Substitutions in a minibinder against an archaeal Mrr domain protein

The target is a restriction endonuclease type IV Mrr domain-containing protein from Archaea, possibly a single domain of it.

Target sequence: MSRGSLIELASKYFRQNGYTIEKDAVLEGISGLPRKFDMVIRKGKEQHSVWIKDWKRTVGVNIVINMDKASEDVGFPKPVMISDKFSGHAKAYANRRGITLLSKRQILRMLG

Starting minibinder sequence: ERRERRAVRRMKRRVRRAARRGGRRAIRRLRRQFRKEYGATLYRRKGKYIIFYNGKQHEVDVQ

Co-folded model of the target and the binder:
């Protein structure tokens, strides 16, 4: 699938699950740094920042840590990352931190 | 409703005080407190503080 298709798949998945989507959100970190997120999704009392890495290769733990830091900097405690594949270390870190990692395959299966 | 409006008013007052007097450290503490006390998220966008509470975004005027 093309690079733009992962964002569109993610959008479809979130809308199907009742989320509204704000694309290309830029929030101001308490650090003074602007932090960009591919999406901010909202449903009821839930609000999540989202990074989408439309990559061929496996996402390592360092990328998940960087998202975690950016999300903490803007005050969002439960970010979501979407990509094709995640390493075991990335999954372990995400699980400990309350970060949701969604693979492309998981999204396709749930859209079914 | 009335309880929600009181909570938002109280949270806004605390944000204004922290922003004027306590700076970034005070705002960071409020983020933790709001999450624990109200289940609310405090963040900043386009120079304004925003409280997300009960599914609504509430802008805080700080001057």
């Amino acid at each position: 699938m093309s690079r733009g298709s992962l964002i569109e798949l993610a959008s479809k998945y979130f809308r199907q699950n009742g989320y509204t989507i704000e694309k290309d959100a830029v929030l101001e970190g308490i650090s003074g740094l602007p932090r960009k997120f591919d999406m901010v999704i909202r449903k009821g009392k839930e609000q999540h920042s989202v990074w989408i890495k439309d990559w061929k290769r496996t996402v390592g733990v360092n990328i998940v840590i960087n998202m975690d830091k950016a999300s903490e900097d803007v005050g969002f405690p439960k970010p979501v990352m979407i990509s094709d594949k995640f390493s075991g270390h990335a999954k372990a870190y995400a699980n400990r931190r309350g970060i949701t990692l969604l693979s492309k395959r998981q999204i396709l299966r749930m859209l079914g | 409703e009335r309880r929600e409006r009181r909570a938002v008013r109280r949270m806004k007052r605390r944000v204004r005080r922290a922003a004027r007097r306590g700076g970034r450290r005070a705002i960071r503490r409020l983020r933790r407190q709001f999450r624990k006390e109200y289940g609310a998220t405090l963040y900043r966008r386009k120079g304004k503080y925003i409280i997300f509470y009960n599914g609504k975004q509430h802008e805080v005027d700080v001057q």

All structures and effects on binding described here are computational predictions, not measurements.

Step 1. F52L, in strand 2 of the binder, ranks far lower than the starting design. The phenylalanine lies against target R42, K45, E46 and Q47, whereas the leucine variant cannot be placed reliably on the target. Long polar side chains offer methylene groups for a ring to rest on, and in this background the smaller leucine may cover them too poorly. F52 stays.

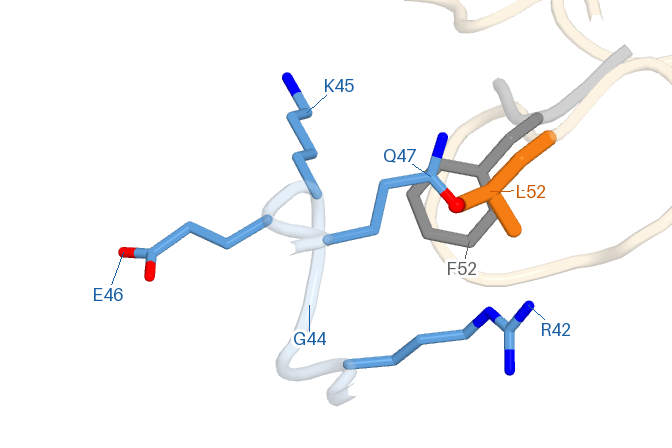
F52L beside target R42, G44, K45, E46 and Q47, with the old side chain in gray, the new one in orange and target residues in blue. Throughout, dashed lines are the polar contacts of just the one model drawn; a bond that most other predictions lack is treated as absent in the text.

Step 2. R45F+F52R is predicted to be strongly deleterious and is discarded. Binder R45, in strand 1, forms a salt bridge with target E22 and touches target L27. Phenylalanine cannot make that bridge, while arginine at position 52 would bring positive charge toward target R42 and K45. Either substitution could explain why no well-defined complex emerges.

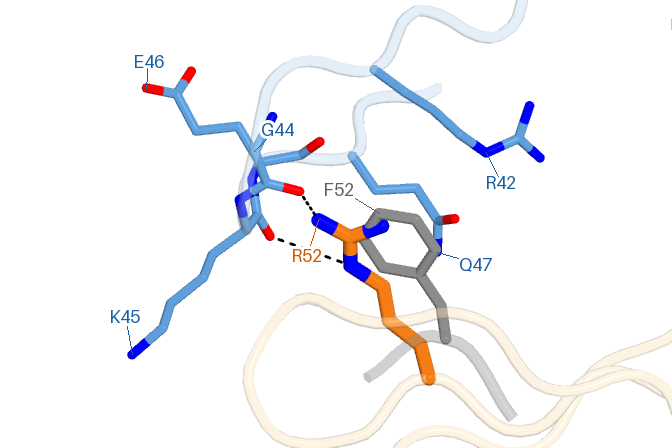
F52R with target R42, G44, K45, E46 and Q47.

Step 3. I27L, in binder helix 2, is predicted to be neutral. Both isomers contact target I30, which suggests that this hydrophobic contact is indifferent to where the side chain branches. The starting sequence remains the working design.

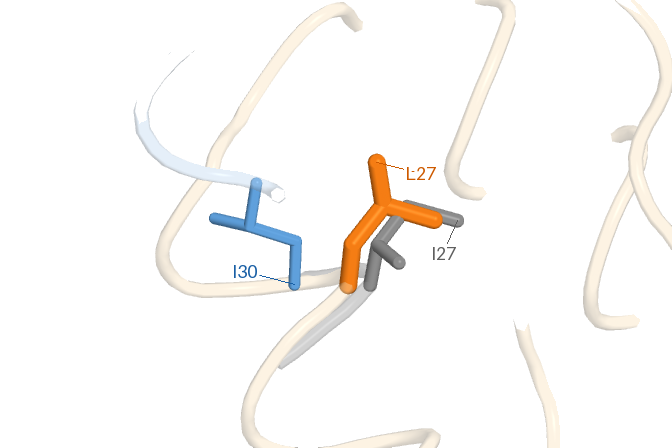
I27L next to target I30.

Step 4. R45K gives a better predicted binder and enters the working design. Like arginine, the lysine pairs with target E22 and leans on target L27. Its charged tip and aliphatic stem suit these acidic and hydrophobic neighbors, but the unchanged contacts do not explain its advantage.

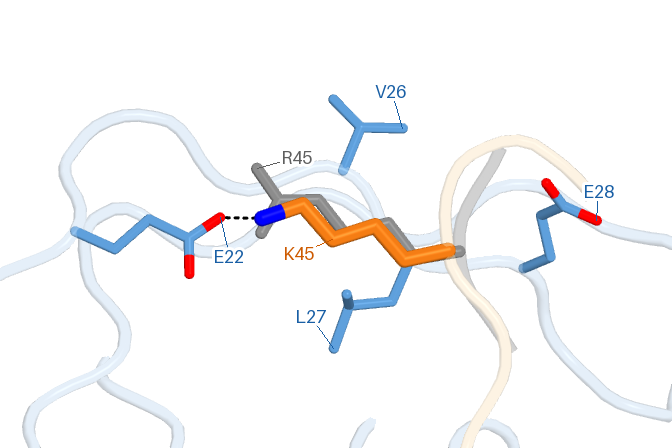
R45K with target E22, V26, L27 and E28.

Step 5. R24K leaves the ranking about the same and is not adopted. Binder R24, in helix 2, rests on target I30 and hydrogen-bonds to the backbone of target S31. Lysine keeps only the I30 contact, so the hydrogen bond appears to contribute little.

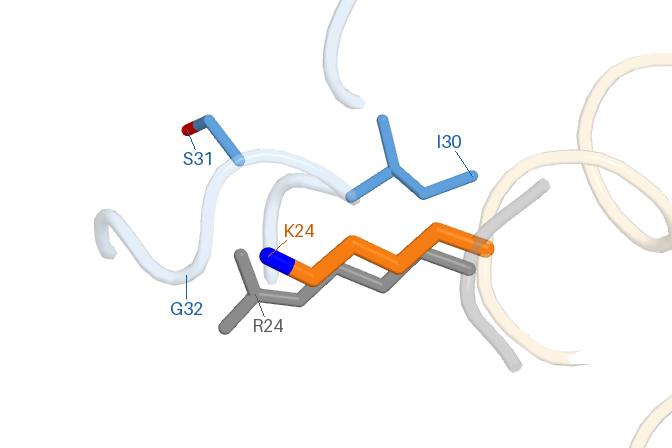
R24K near target I30, S31 and G32.

Step 6. With I27Y, the design is expected to be a stronger binder, and the tyrosine is carried forward. It contacts target I30, as isoleucine does. Elsewhere, binder R31 gains a hydrogen bond to the backbone of target E72, while binder Y43 loses contact with target Q47. Since leucine makes no difference here, the benefit may come from the larger, hydroxyl-bearing ring changing how helix 2 sits.

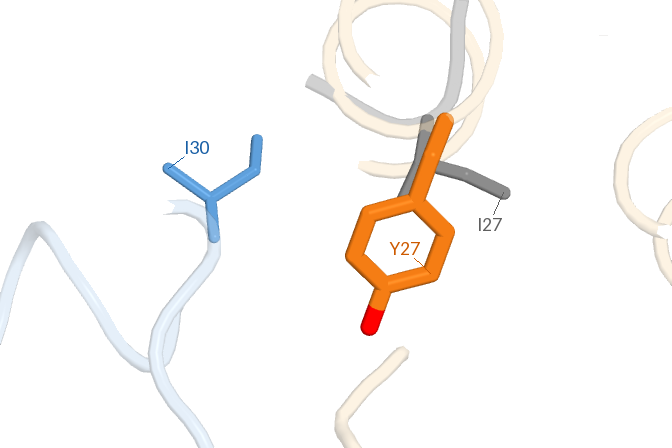
I27Y alongside target I30.

Step 7. F52L, now tested with binder Y27 and K45 in place, again ranks far lower. The phenylalanine's contacts with target R42, K45, E46 and Q47 give way to an uncertain binding mode. The substitutions adopted so far apparently do not reduce dependence on this ring, and the working design keeps it.

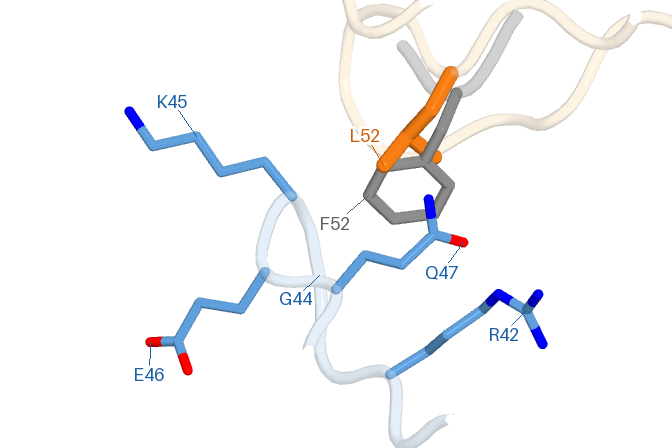
F52L among target R42, G44, K45, E46 and Q47.

Step 8. Y27F+Y43Q+K45R+K46M yields a much poorer predicted binder and is dropped. Binder F27 lacks the tyrosine's steady contact with target I30. In strand 1, Q43 still touches target L27 and F76 but trades a hydrogen bond to target R42 for one to the backbone of target V74. Binder R45 keeps its contacts with target E22 and L27 but lies near the like charge of target R42. Loop position 46 only grazes target E28 in either form. Binder F52 and Q57 also lose target R42, and binder T41 loses target F76. Disruption around R42 is a plausible cause, although no single substitution can be blamed.

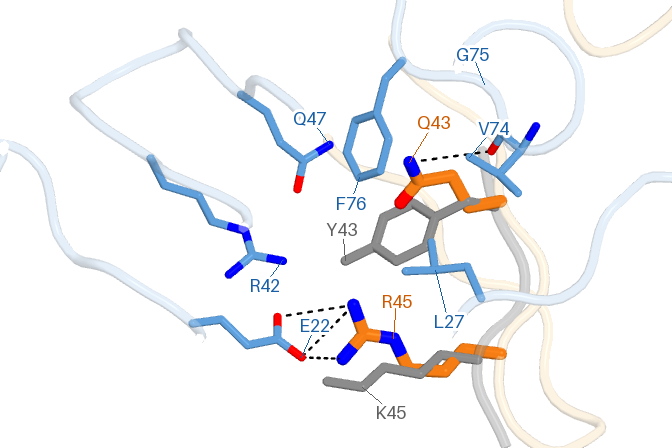
Y43Q and K45R with target E22, L27, R42, Q47, V74, G75 and F76.

Step 9. Y38P+T41S ranks higher and becomes part of the working design. Neither residue at binder loop position 38 contacts the target persistently. In strand 1, threonine's contact with target F76 is replaced by a serine hydrogen bond to target Q47. Binder Y27 gains a hydrogen bond to the backbone of target E28 and a contact with target G29, and binder R24 settles against target S31. Meanwhile, binder R28 draws back from target I30, and the binder G47 backbone loses its bond to target E28. Proline may restrain the loop and shift the binder's seating, but its effect cannot be separated from that of serine.

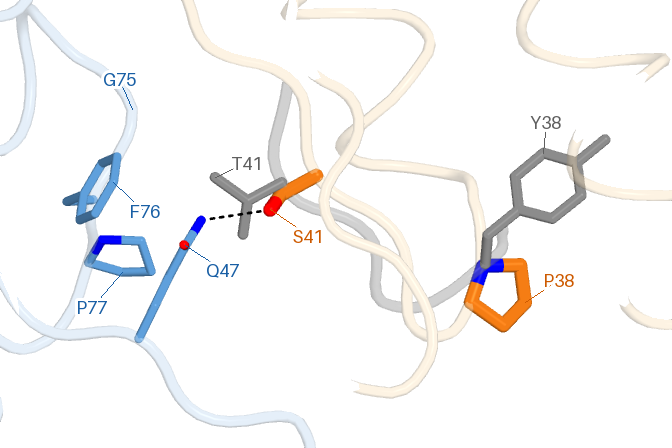
T41S and Y38P with target Q47, G75, F76 and P77.

Step 10. The R31D variant is expected to be a far weaker binder, so R31 is retained. From helix 2, this arginine touches target I30 and G75 and hydrogen-bonds to the backbone of target E72 and D73, near the end of a helix. With aspartate, no dependable arrangement is found. Its short, negative side chain cannot donate those bonds and is probably repelled by the backbone carbonyls.

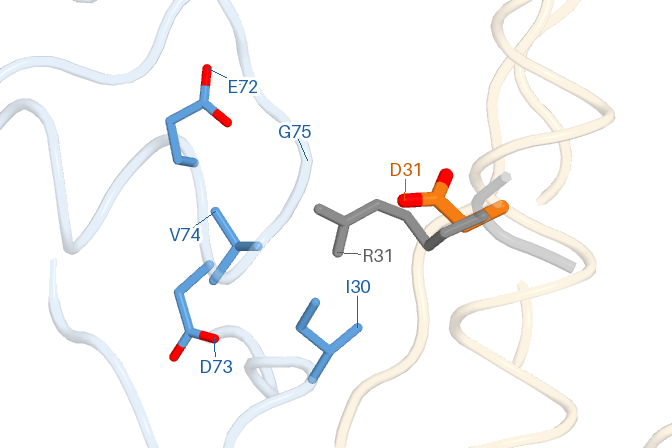
R31D laid onto the earlier design's pose, with target I30, E72, D73, V74 and G75.

Step 11. R28Y, also in helix 2, ranks far lower and is set aside. Tyrosine rests on target I30, which the arginine only brushes, and the backbones of binder K46 and G47 gain hydrogen bonds to target E28. However, binder Y27 loses its bond to the E28 backbone and its contact with target G29. A second ring beside I30 may displace the first, at a cost that the added contacts do not repay.

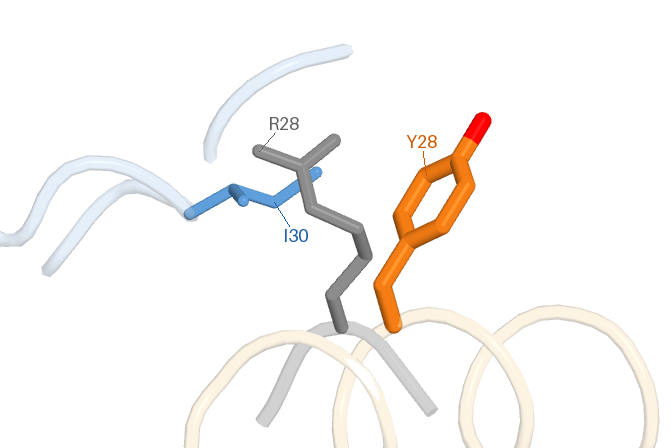
R28Y beside target I30.

Step 12. M11L is predicted to be neutral and is not kept. Neither side chain at this position in binder helix 1 makes lasting contact with the target, consistent with the lack of effect.

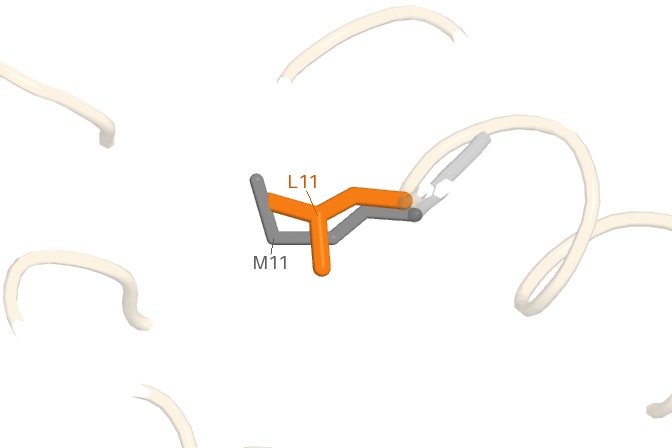
M11L, with no target residue close enough to be drawn.

Step 13. G39N ranks about level with the working design, which keeps its glycine. This binder loop position has no stable target contact until asparagine touches and hydrogen-bonds to target K45. The new interaction may be worth little on its own, since a flexible lysine also bonds readily with water.

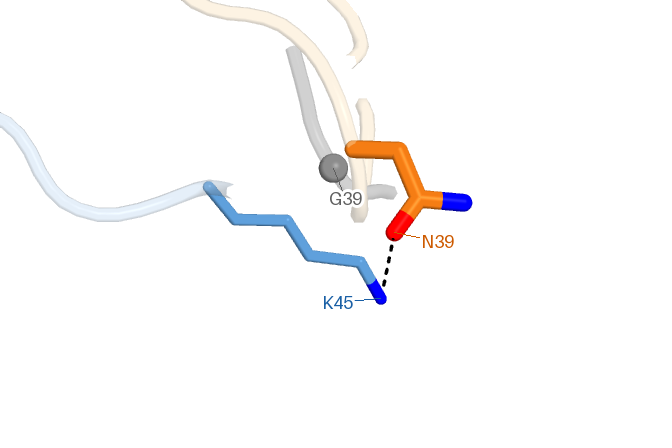
G39N next to target K45.

Step 14. G39N+I50V+F52L+Q57N is predicted to be beneficial, and all four substitutions are adopted. Binder L52 keeps the ring's contacts with target R42, K45 and Q47, though not E46. Binder N39 only skims target K45, and position 50, in strand 2, stays off the interface. In strand 3, the shorter N57 gives up glutamine's hydrogen bond to target R42 and scarcely reaches it. The backbones of binder E37 and A40 gain hydrogen bonds to target K45, and binder R28 returns to target I30. Binder Y27 loses target G29, binder R31 loses target G75, and binder S41 bonds to the backbone of target K45 instead of to Q47. The added bonding around target K45 may let leucine serve here despite its failures in steps 1 and 7, but the substitution responsible is not isolated.

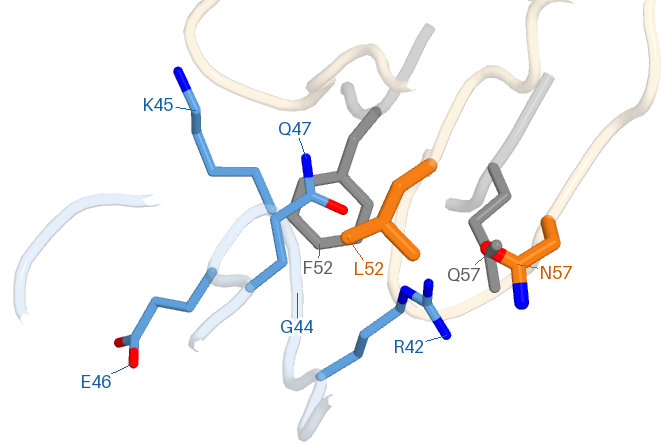
F52L and Q57N with target R42, G44, K45, E46 and Q47.

Step 15. Y27I+P38Y+S41T+K45R, which restores four starting residues, gives a far poorer predicted binder and is rejected. In the working design, Y27 and S41 bond to the backbones of target E28 and K45, respectively, P38 lightly touches target K45, and binder K45 pairs with target E22. The variant has no settled position on the target. The substitutions of step 14 thus appear to depend on at least one of those adopted earlier.

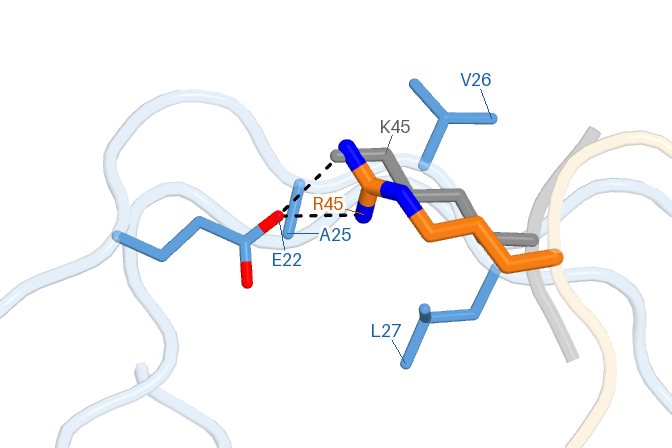
K45R with target E22, A25, V26 and L27.

Step 16. P38W is predicted to be strongly deleterious, and proline stays. Its marginal contact with target K45 does not explain why the tryptophan variant fails to dock convincingly. The binder loop may need proline's backbone restraint or may accommodate a bulky ring poorly, either of which fits the lower ranks of the Y38 designs compared in steps 9 and 15.

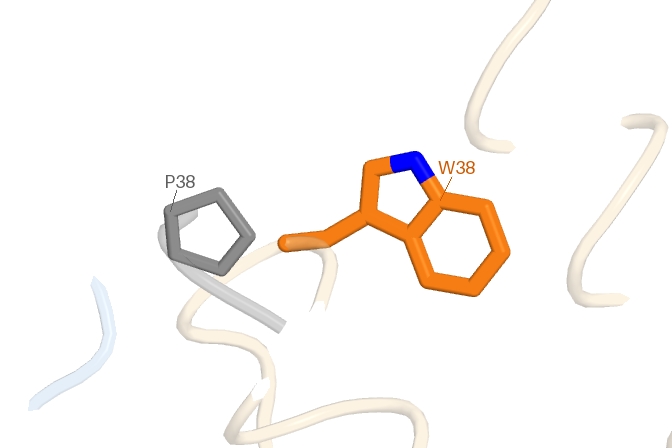
P38W laid onto the earlier design's pose, with no target residue near enough to be drawn.

Step 17. R35L+K45F is expected to make a much weaker binder and is not carried forward. Binder R35, in helix 2, hardly reaches target K45, whereas binder K45 bridges to target E22 and lies against target L27. The variant's placement is too uncertain to assign contacts. Loss of the salt bridge is a plausible cause, as in step 2, but phenylalanine is accompanied by another substitution both times.

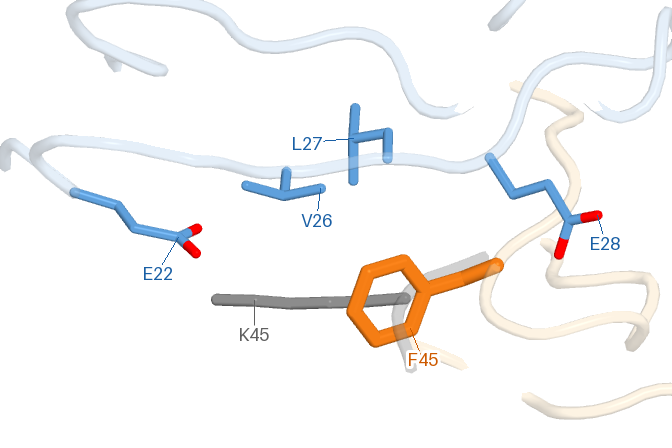
K45F with target E22, V26, L27 and E28.

Step 18. N54E makes no appreciable difference to the ranking, and the working design is unchanged. Both side chains at this binder loop position make only glancing contact with target G44, so the added negative charge apparently finds no partner.

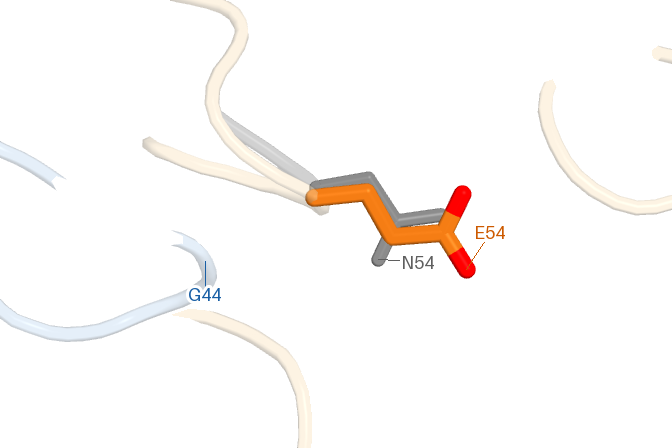
N54E near target G44.

The best design overall is that of step 14, which carries I27Y+Y38P+G39N+T41S+R45K+I50V+F52L+Q57N. It ranks far higher than the starting design, and its interface is predicted with confidence.

Final sequence: ERRERRAVRRMKRRVRRAARRGGRRAYRRLRRQFRKEPNASLYRKKGKYVILYNGKNHEVDVQ

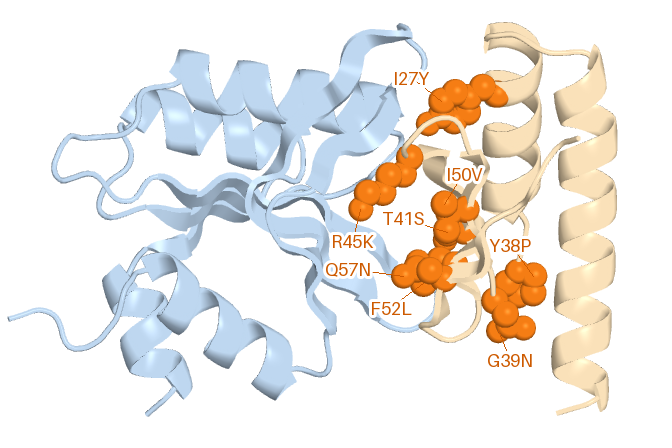
The whole final complex, with the target in pale blue, the binder in pale orange and side chains that differ from the start as orange spheres.

The predictions favor a binder whose helix 2 surrounds target I30 with positions 24, 27, 28 and 31. Tyrosine is preferred at 27, where it also bonds to the backbone of target E28, and arginine at 31 supplies hydrogen bonds to the backbone of target E72 and D73. Position 24 accepts arginine or lysine. Aspartate at 31 and a second tyrosine at 28 are strongly disfavored.

Along binder strand 1, the favored design sets Y43 against target L27, R42 and F76, pairs R44 with target E28 through both backbone and charge, and offers target E22 a positive residue at 45, preferably lysine. Positions 43 and 44 are not tested individually, and both combinations with phenylalanine at 45 rank far lower.

Near target R42 to Q47, the predictions favor binder P38 together with S41, and a hydrophobic side chain at 52. Backbone hydrogen bonds from binder E37, A40, L42 and G55 complete this part of the interface. Tryptophan at 38 is disfavored, as is replacing F52 on its own: leucine is accommodated only alongside G39N+I50V+Q57N in the already improved background.